Shaping a minibinder for a CopG ribbon-helix-helix protein

The target is a ribbon-helix-helix CopG domain-containing protein from an uncultured bacterium, with this sequence: MIDQKKDRRITVRISSSDYEYLAAVAYMAGMNVSKYLRMIAQASISAAKVQEQKGAFKLEDIKAVLDDKL

The starting design is a 94-residue minibinder: DEEEEEIEKALEKNPDKVVFTAGLLFLRYLRDAAEDGDEDGVDVDVEVDEDGAEAAYDELMGSPNSKILIMAPVRILKRNAPSKFRLALRLVLQ

Backbone model:
């Protein structure tokens, strides 16, 4: 009955050079690129919850991250 | 590199802050790159659920390769998206 959690799926596009670099790093750690990116994304969610519970980030800081442009 | 060393020191002192900041900005970088329409890029599906988030963090931080796994995204940002790298550095050192 705790089915209020939802999976999120995102598709990212990785340049060939970034993919080769990430693949090398992932293989050194015993995983493929998909698992590596999933681990980073999920770990970031856990870390965000800890930061929020500590009161360590503010709306202004989040907006700075989101407003950064190419 | 001195800037990367500062982030590595912060990773030891406050790992949640570094993982959150680097992870968020890196994923944003990948989404922005997708919008630029790189035809030679590789599409990767990333499935994220809240139930697995703590376990993923523990796996990442418990890995003997944790520093390299966390710093590789930072290095990509420094090379390819220096404005995001500078923001990451500023936020991590706050």
């Amino acid at each position: 009955m705790i089915d209020q959690k939802k999976d999120r799926r995102i598709t990212v596009r990785i340049s060939s050079s970034d993919y080769e670099y990430l693949a090398a790093v992932a293989y050194m750690a015993g995983m493929n690129v998909s698992k590596y990116l999933r681990m980073i994304a999920q770990a970031s969610i856990s870390a965000a919850k800890v930061q929020e519970q500590k009161g360590a980030f503010k709306l202004e800081d989040i907006k700075a991250v989101l407003d950064d442009k190419l | 590199d001195e800037e990367e060393e500062e982030i590595e020191k912060a990773l030891e002192k406050n790992p949640d802050k570094v993982v959150f900041t680097a992870g968020l900005l890196f994923l944003r970088y990948l989404r922005d790159a997708a919008e630029d329409g790189d035809e030679d890029g590789v599409d990767v599906d990333v499935e994220v659920d809240e139930d697995g988030a703590e376990a993923a963090y523990d796996e990442l931080m418990g890995s003997p390769n944790s520093k390299i796994l966390i710093m590789a995204p930072v290095r990509i940002l420094k090379r390819n998206a220096p404005s995001k790298f500078r923001l990451a550095l500023r936020l991590v050192l706050q």

The site has two parts. A target strand, from Arg8 to Ser15, pairs with the binder's only strand, residues 42 to 48. Beside it, the target's helices offer a largely nonpolar surface, including Leu22, Val25, Met39, Ala43 and Ala47, which the binder covers mainly with its second, third and fourth helices. Every structure here, and every gain, loss or tie, is a computational estimate rather than a measurement.

1. Changing valine 48 to isoleucine and tyrosine 57 to phenylalanine gives a variant that is expected to be a stronger binder. At the end of the binder's strand, Ile48 keeps the backbone hydrogen bond to target Arg8, while its packing shifts from target Gln42 and Ile45 to Ala41. In the third helix, Phe57 covers target Ala43, Ser46 and Ala47, as tyrosine did. An extra carbon and one less hydroxyl plausibly suit these mostly nonpolar surroundings, though their effects cannot be separated. Both are carried forward.

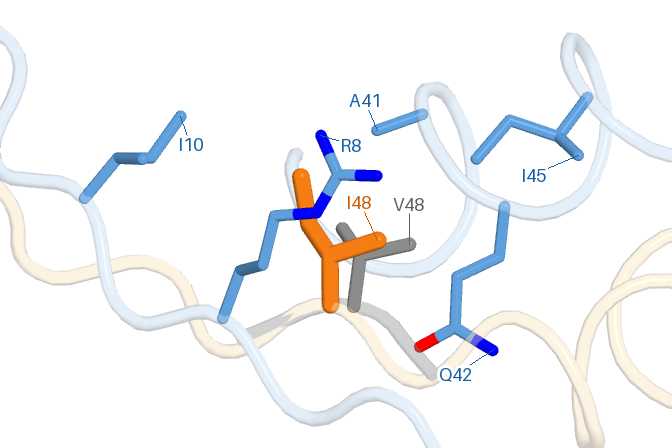
Valine 48 to isoleucine near target Arg8, Ala41, Gln42 and Ile45, with the old side chain gray, the new one orange and the target's residues blue. These views use one predicted model apiece and draw its polar contacts as dashes; a bond that most other predictions lack is treated as absent in the text.

2. With tyrosine 29 to tryptophan and aspartate 49 to glycine, the modelled interaction gets weaker. Tyr29, in the second helix, hydrogen-bonds to target Asp18, which the bulkier tryptophan hardly reaches. Gly49, in the loop after the strand, keeps the backbone bond to target Gln42 and removes a negative charge near target Asp7. The lost hydrogen bond or a looser loop may outweigh that relief, and neither substitution is kept.

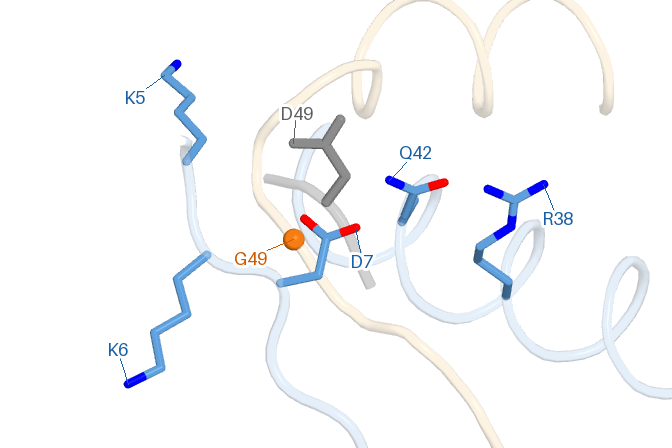
Aspartate 49 to glycine, with target Asp7, Arg38 and Gln42.

3. Valine 42 to leucine and aspartate 45 to serine leave predicted binding about the same. Both sit in the strand. Leu42 preserves the backbone pairing with target Ile14 and the contact with target Tyr19. Ser45 merely rests against target Arg9, giving up aspartate's salt bridge there and its hydrogen bonds to target Thr11 and Ser34. Those polar contacts may be dispensable, or offset by new bonds from the second helix to the target's backbone. The best design so far stands.

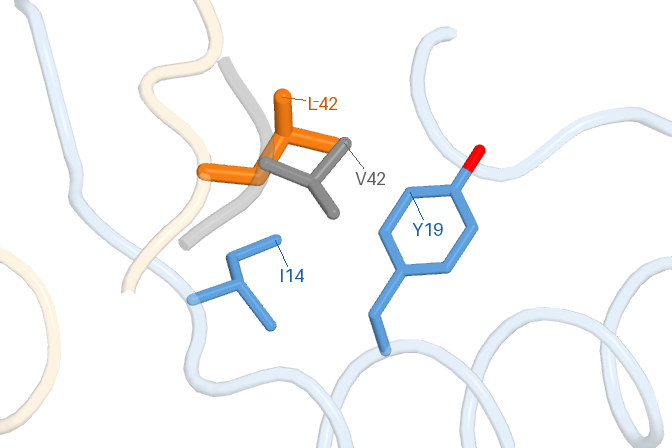
Valine 42 to leucine, beside target Ile14 and Tyr19.

4. A variant with phenylalanine 26 to isoleucine and aspartate 51 to glutamate is less likely to bind, by the model. From the second helix, the Phe26 ring reaches target Leu22, whereas the shorter isoleucine only grazes target Ile40. In the third helix, Asp51 touches target Lys5, but glutamate finds no lasting partner. Losing nonpolar packing is a plausible cause, although both positions lose contact. The pair is dropped.

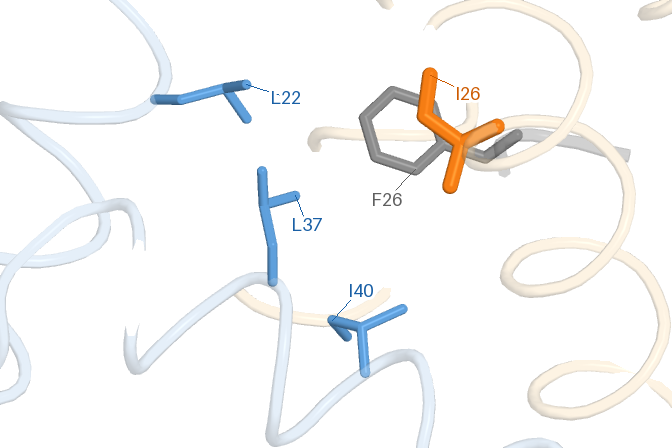
Phenylalanine 26 to isoleucine, among target Leu22, Leu37 and Ile40.

5. Alanine 53 to glycine and leucine 60 to phenylalanine, both in the third helix, make for an expected weaker binder. Ala53 fits against target Ile45 and Ser46, and most of that contact disappears with its methyl group. Phe60 adds target Ala43 to leucine's contact with Met39, but binder Phe57 loses its own contact with that alanine. Glycine may destabilize the helix, or the new ring may crowd its neighbors. Neither is adopted.

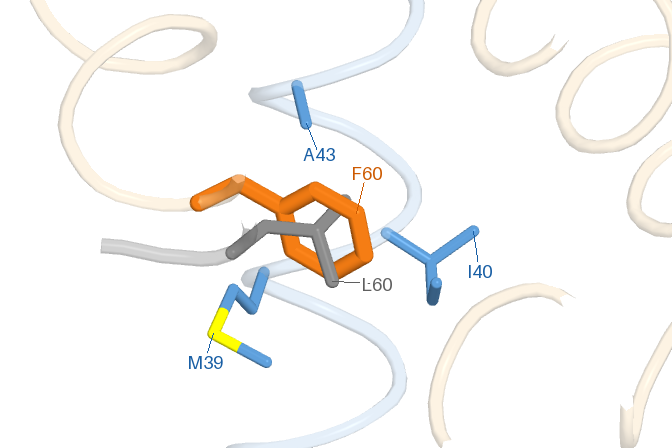
Leucine 60 to phenylalanine, facing target Met39, Ile40 and Ala43.

6. The modelled interaction holds steady with aspartate 45 to asparagine and aspartate 49 to glutamate. Asn45 retains the hydrogen bonds to target Thr11 and Ser34 but has no charge to pair with target Arg9, which binder Glu47 picks up instead. The longer Glu49 reaches target Arg38 for a salt bridge while staying near the like charge of target Asp7. These look like even trades, and both aspartates stay.

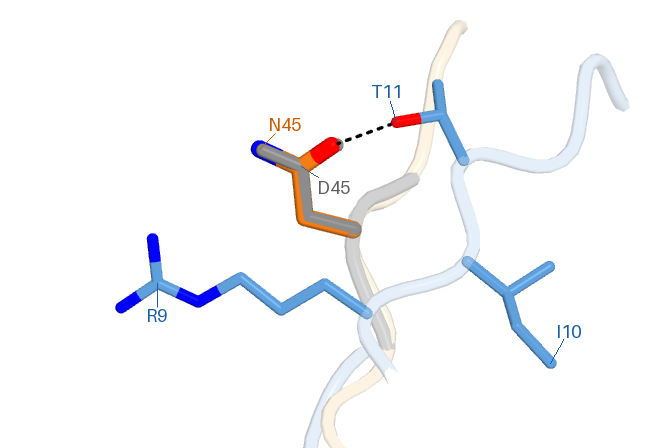
Aspartate 45 to asparagine, opposite target Arg9, Ile10 and Thr11.

7. Phenylalanine 20 to methionine, alanine 34 to histidine and aspartate 38 to valine together make the design more likely to bind, by the model. In the second helix, flexible Met20 keeps the ring's contacts with target Ala47, Ala48, Gln51 and Phe57, losing Ile62. Further along, Ala34 touches only target Arg13, while His34 spreads across Thr11, Val12 and Arg13. Val38, in the following loop, retains the backbone bond to that arginine. Broader coverage of the target's strand is one possible explanation, but no substitution is tested alone. All three enter the best design so far.

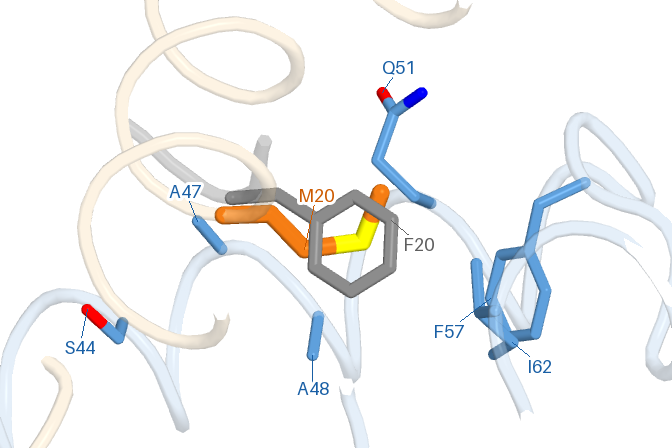
Phenylalanine 20 to methionine, with target Ala47, Ala48, Gln51, Phe57 and Ile62.

8. Glutamate 54 to glutamine, leucine 60 to methionine and asparagine 80 to arginine bring no real change in predicted binding. Gln54 turns a faint contact with target Ser46 into a hydrogen bond, and Met60 covers target Met39, Ile40 and Ala43 just as leucine does. In the fourth helix, Arg80 replaces a hydrogen bond to target Asp18 with a salt bridge and also bonds to target Ser15 and Ser17. Binder Tyr29 loses its bond to Asp18, however, which may cancel the gain. None is kept.

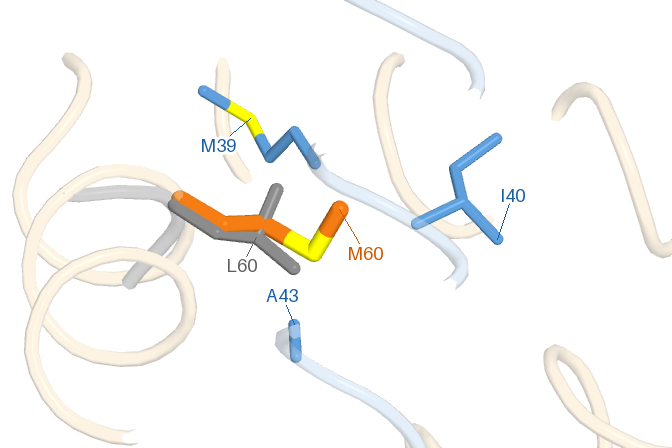
Leucine 60 to methionine, against target Met39, Ile40 and Ala43.

9. After leucine 24 to isoleucine and arginine 31 to glutamine, the design is about as likely to bind as before, by the model. Both second-helix positions loosen their hold. Ile24 only brushes target Ser44 and Leu66, where leucine packs. Gln31 loses arginine's hydrogen bond to the backbone of target Thr11 and most of its contact with target Val12. These contacts apparently contribute little, and the best design so far is unchanged.

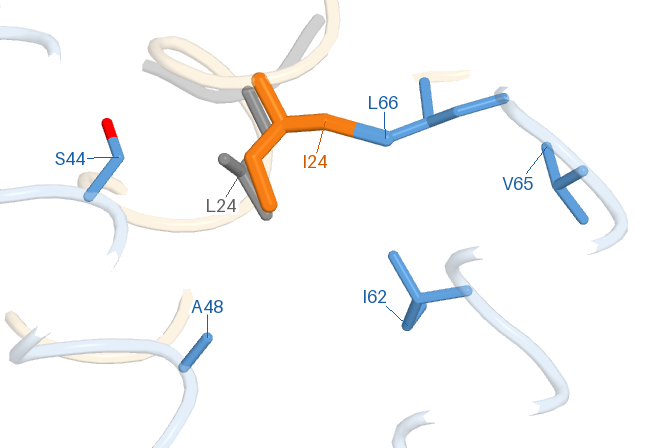
Leucine 24 to isoleucine, near target Ser44 and Leu66.

10. Pairing arginine 31 to glutamine with glutamate 47 to proline is also neutral for the modelled interaction. Gln31 again makes only glancing contact with the target's strand. Pro47 gives up a salt bridge to target Arg9 but packs against both Arg9 and Arg38, and the backbone bond to Arg38 survives. Proline often disrupts strands, yet it may fit here because the main pairing runs through binder residues 46 and 48. The variant is set aside.

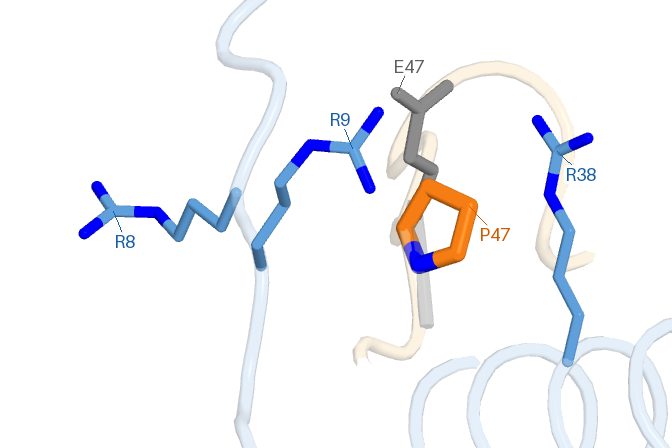
Glutamate 47 to proline, with target Arg8, Arg9 and Arg38.

11. Methionine 20 to alanine, arginine 31 to isoleucine and alanine 33 to leucine yield a binder expected to be no stronger or weaker. Ala20 loses target Gln51 but still touches target Ala47, Ala48 and Phe57, the last now also met by binder Thr21. Ile31 swaps arginine's contacts for packing on target Ile10, and Leu33 leans on target Arg13 as alanine does. Position 20 seems not to require a large side chain, at least in this combination. Nothing is carried forward.

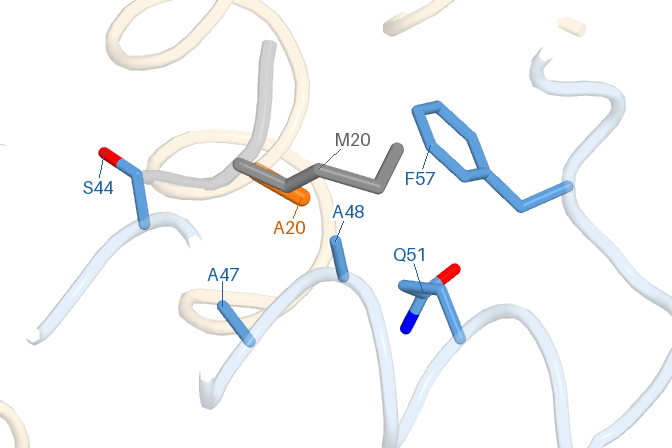
Methionine 20 to alanine, beside target Ala47, Ala48, Gln51 and Phe57.

12. With glutamate 12 to lysine and arginine 31 to glutamine, predicted binding stays level. Position 12, in the first helix, has no consistent target contact with either charge. Gln31 once more lacks the bond to target Thr11. Since its companion substitution is off the interface, this is good evidence that the model does not depend on Arg31. The best design so far remains in place.

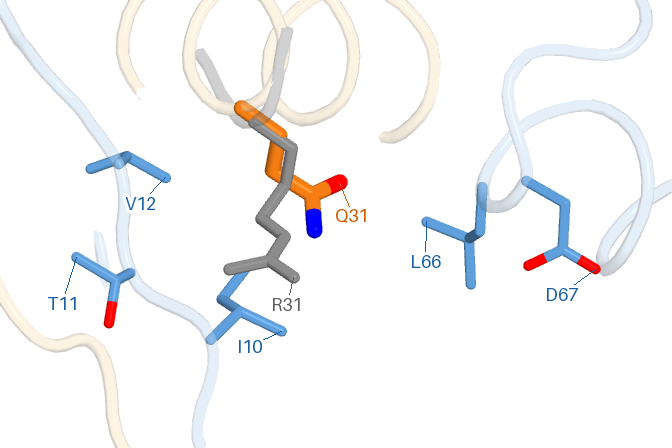
Arginine 31 to glutamine, alongside target Ile10, Thr11 and Val12.

13. The modelled interaction weakens with valine 38 to asparagine, isoleucine 48 to leucine and arginine 75 to phenylalanine. Asn38 loses the loop's backbone bond to target Arg13. Leu48 still pairs with target Arg8 but loses the packing that isoleucine makes in the best design so far, on target Ile10, Ala41 and Ile45. Position 75, in the fourth helix, scarcely meets target Tyr21 either way. Isoleucine's branching next to the backbone may suit both the strand and this pocket, though the loop change could matter too. All three are discarded.

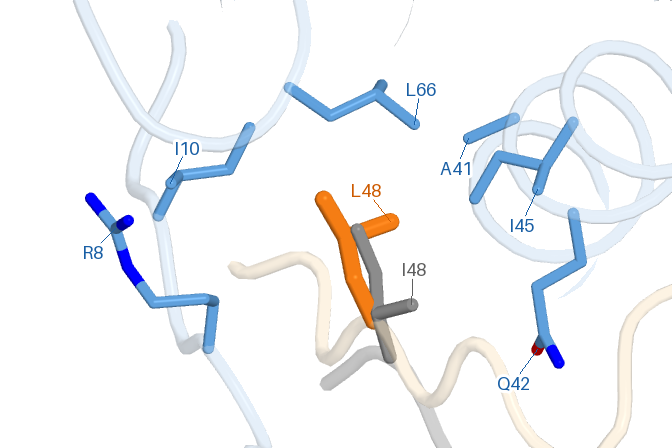
Isoleucine 48 to leucine, among target Arg8, Ile10, Ala41 and Ile45.

14. Aspartate 40 to alanine, leucine 60 to methionine and leucine 69 to isoleucine produce an expected weaker binder. Ala40, in the loop before the strand, still bonds to target Ser16, but no longer backbone to backbone. Met60 loses target Ile40, and Ile69, in the fourth helix, keeps target Ala29 and Tyr36 but loses Met39. Because Met60 is tolerated in variant 8, suspicion falls more on the altered loop or the thinner packing at 69. The variant is not kept.

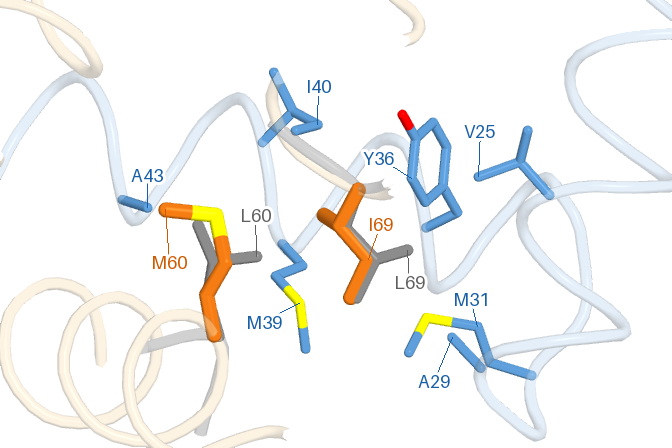
Leucine 69 to isoleucine and leucine 60 to methionine, with target Ala29, Tyr36, Met39 and Ile40.

15. Methionine 20 to phenylalanine, histidine 34 to alanine and aspartate 49 to serine leave the design less likely to bind, by the model. The first two restore starting residues: Phe20 misses target Gln51 here, and Ala34 retains only a trace of histidine's contact with the target's strand. Ser49 replaces the charge repulsion at target Asp7 with a hydrogen bond. Since losing Gln51 is tolerated in variant 11, the result fits a useful role for His34, without isolating it. Met20, His34 and Asp49 stay.

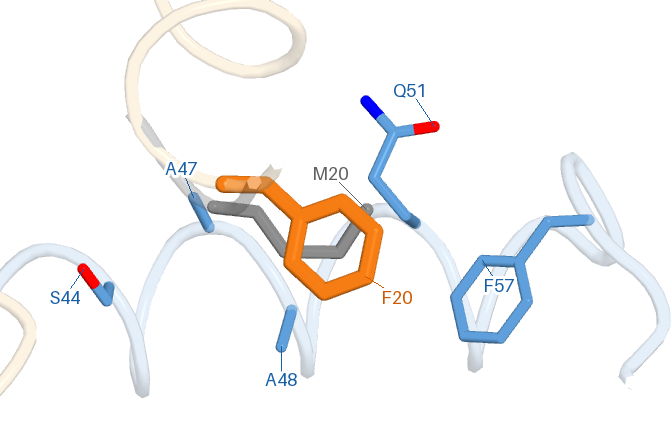
Methionine 20 to phenylalanine, near target Ala47, Ala48, Gln51 and Phe57.

16. Arginine 28 to lysine, glycine 37 to glutamate and valine 42 to aspartate make little difference to the modelled interaction. Lys28, in the second helix, forms a salt bridge with target Asp68, where arginine only skims nearby residues. Glu37 gives the loop a new backbone bond to target Arg13. Asp42 loses contact with target Tyr19 but still pairs with Ile14, suggesting that the backbone matters more than the side chain here. None is adopted.

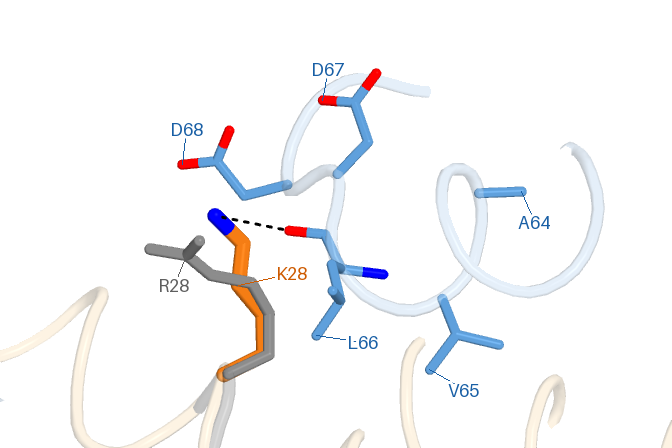
Arginine 28 to lysine, with target Val65, Asp67 and Asp68.

17. Predicted binding is essentially unchanged by alanine 33 to leucine and isoleucine 68 to glutamate. Leu33 keeps alanine's contact with target Arg13. In the fourth helix, Glu68 still packs on target Val25 but lets go of Met28. A charge on a nonpolar patch is often costly, so this position may be exposed enough to leave the carboxylate in water. The best design so far stands.

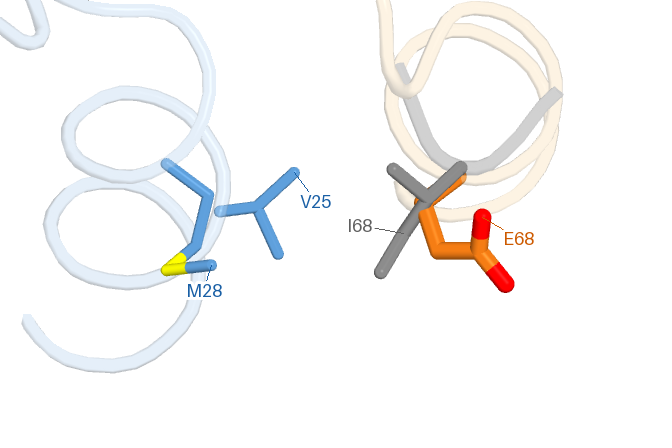
Isoleucine 68 to glutamate, next to target Val25 and Met28.

18. Leucine 24 to isoleucine with alanine 33 to leucine leaves the design no more or less likely to bind, by the model. This time Ile24 packs on target Ile62 and Val65 as well as leucine's partners, Ser44 and Leu66, while binder Leu25 loses Val65. Leu33 again rests on target Arg13. Ile24 makes much less contact in variant 9 with the same outcome, so packing here seems to have little influence. Neither substitution is kept.

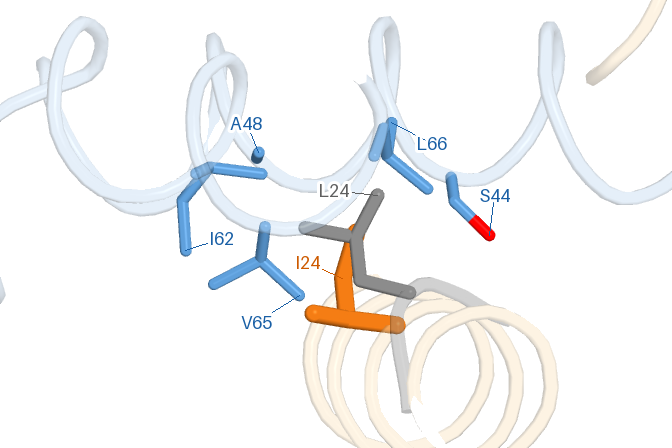
Leucine 24 to isoleucine, among target Ser44, Ile62, Val65 and Leu66.

The overall best is variant 7, which carries Met20, His34, Val38, Ile48 and Phe57. It is expected to be a far stronger binder than the starting design, and the model is confident in its interface.

Its sequence is: DEEEEEIEKALEKNPDKVVMTAGLLFLRYLRDAHEDGVEDGVDVDVEIDEDGAEAAFDELMGSPNSKILIMAPVRILKRNAPSKFRLALRLVLQ

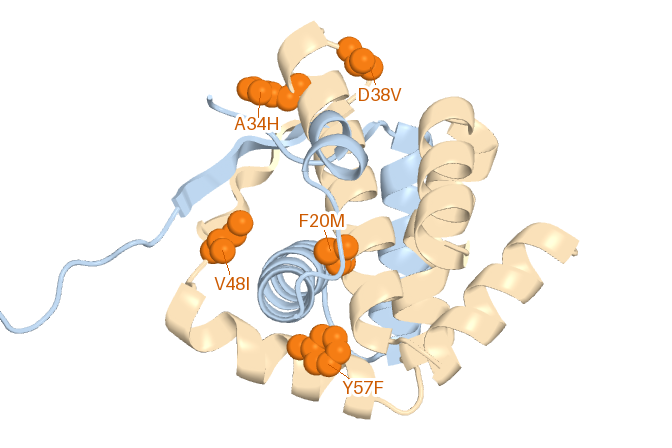
The whole final complex, with the target pale blue, the binder pale orange and side chains that differ from the start as orange spheres.

For this target, the predictions favor a binder that pairs with the exposed strand and covers the neighboring helices with well-fitted nonpolar side chains. Binder positions 42, 44, 46 and 48 supply the backbone pairing. Isoleucine is favored at 48, reaching target Ile10, Ala41 and Ile45, and histidine at 34 lies across target Thr11 to Arg13. On the helices, the favored set is methionine at 20, phenylalanine at 26 and 57, alanine at 53, and leucine at 60 and 69. Tyr29, Arg79 and Asn80 provide polar partners for target Asp18. Because the substitutions come in groups, these individual preferences are inferences.

The predictions leave room for variety at binder positions 24, 31, 33, 42, 45, 47 and 68, and extra salt bridges bring no clear gain. They disfavor variants that shrink the side chains at 26, 34 or 53, put tryptophan at 29 or glycine or serine at 49, or disturb the loop's backbone bonds at 38 and 40. Swaps between leucine and isoleucine at 48 and 69 also deserve caution, since the same atoms in a different shape lose modelled packing.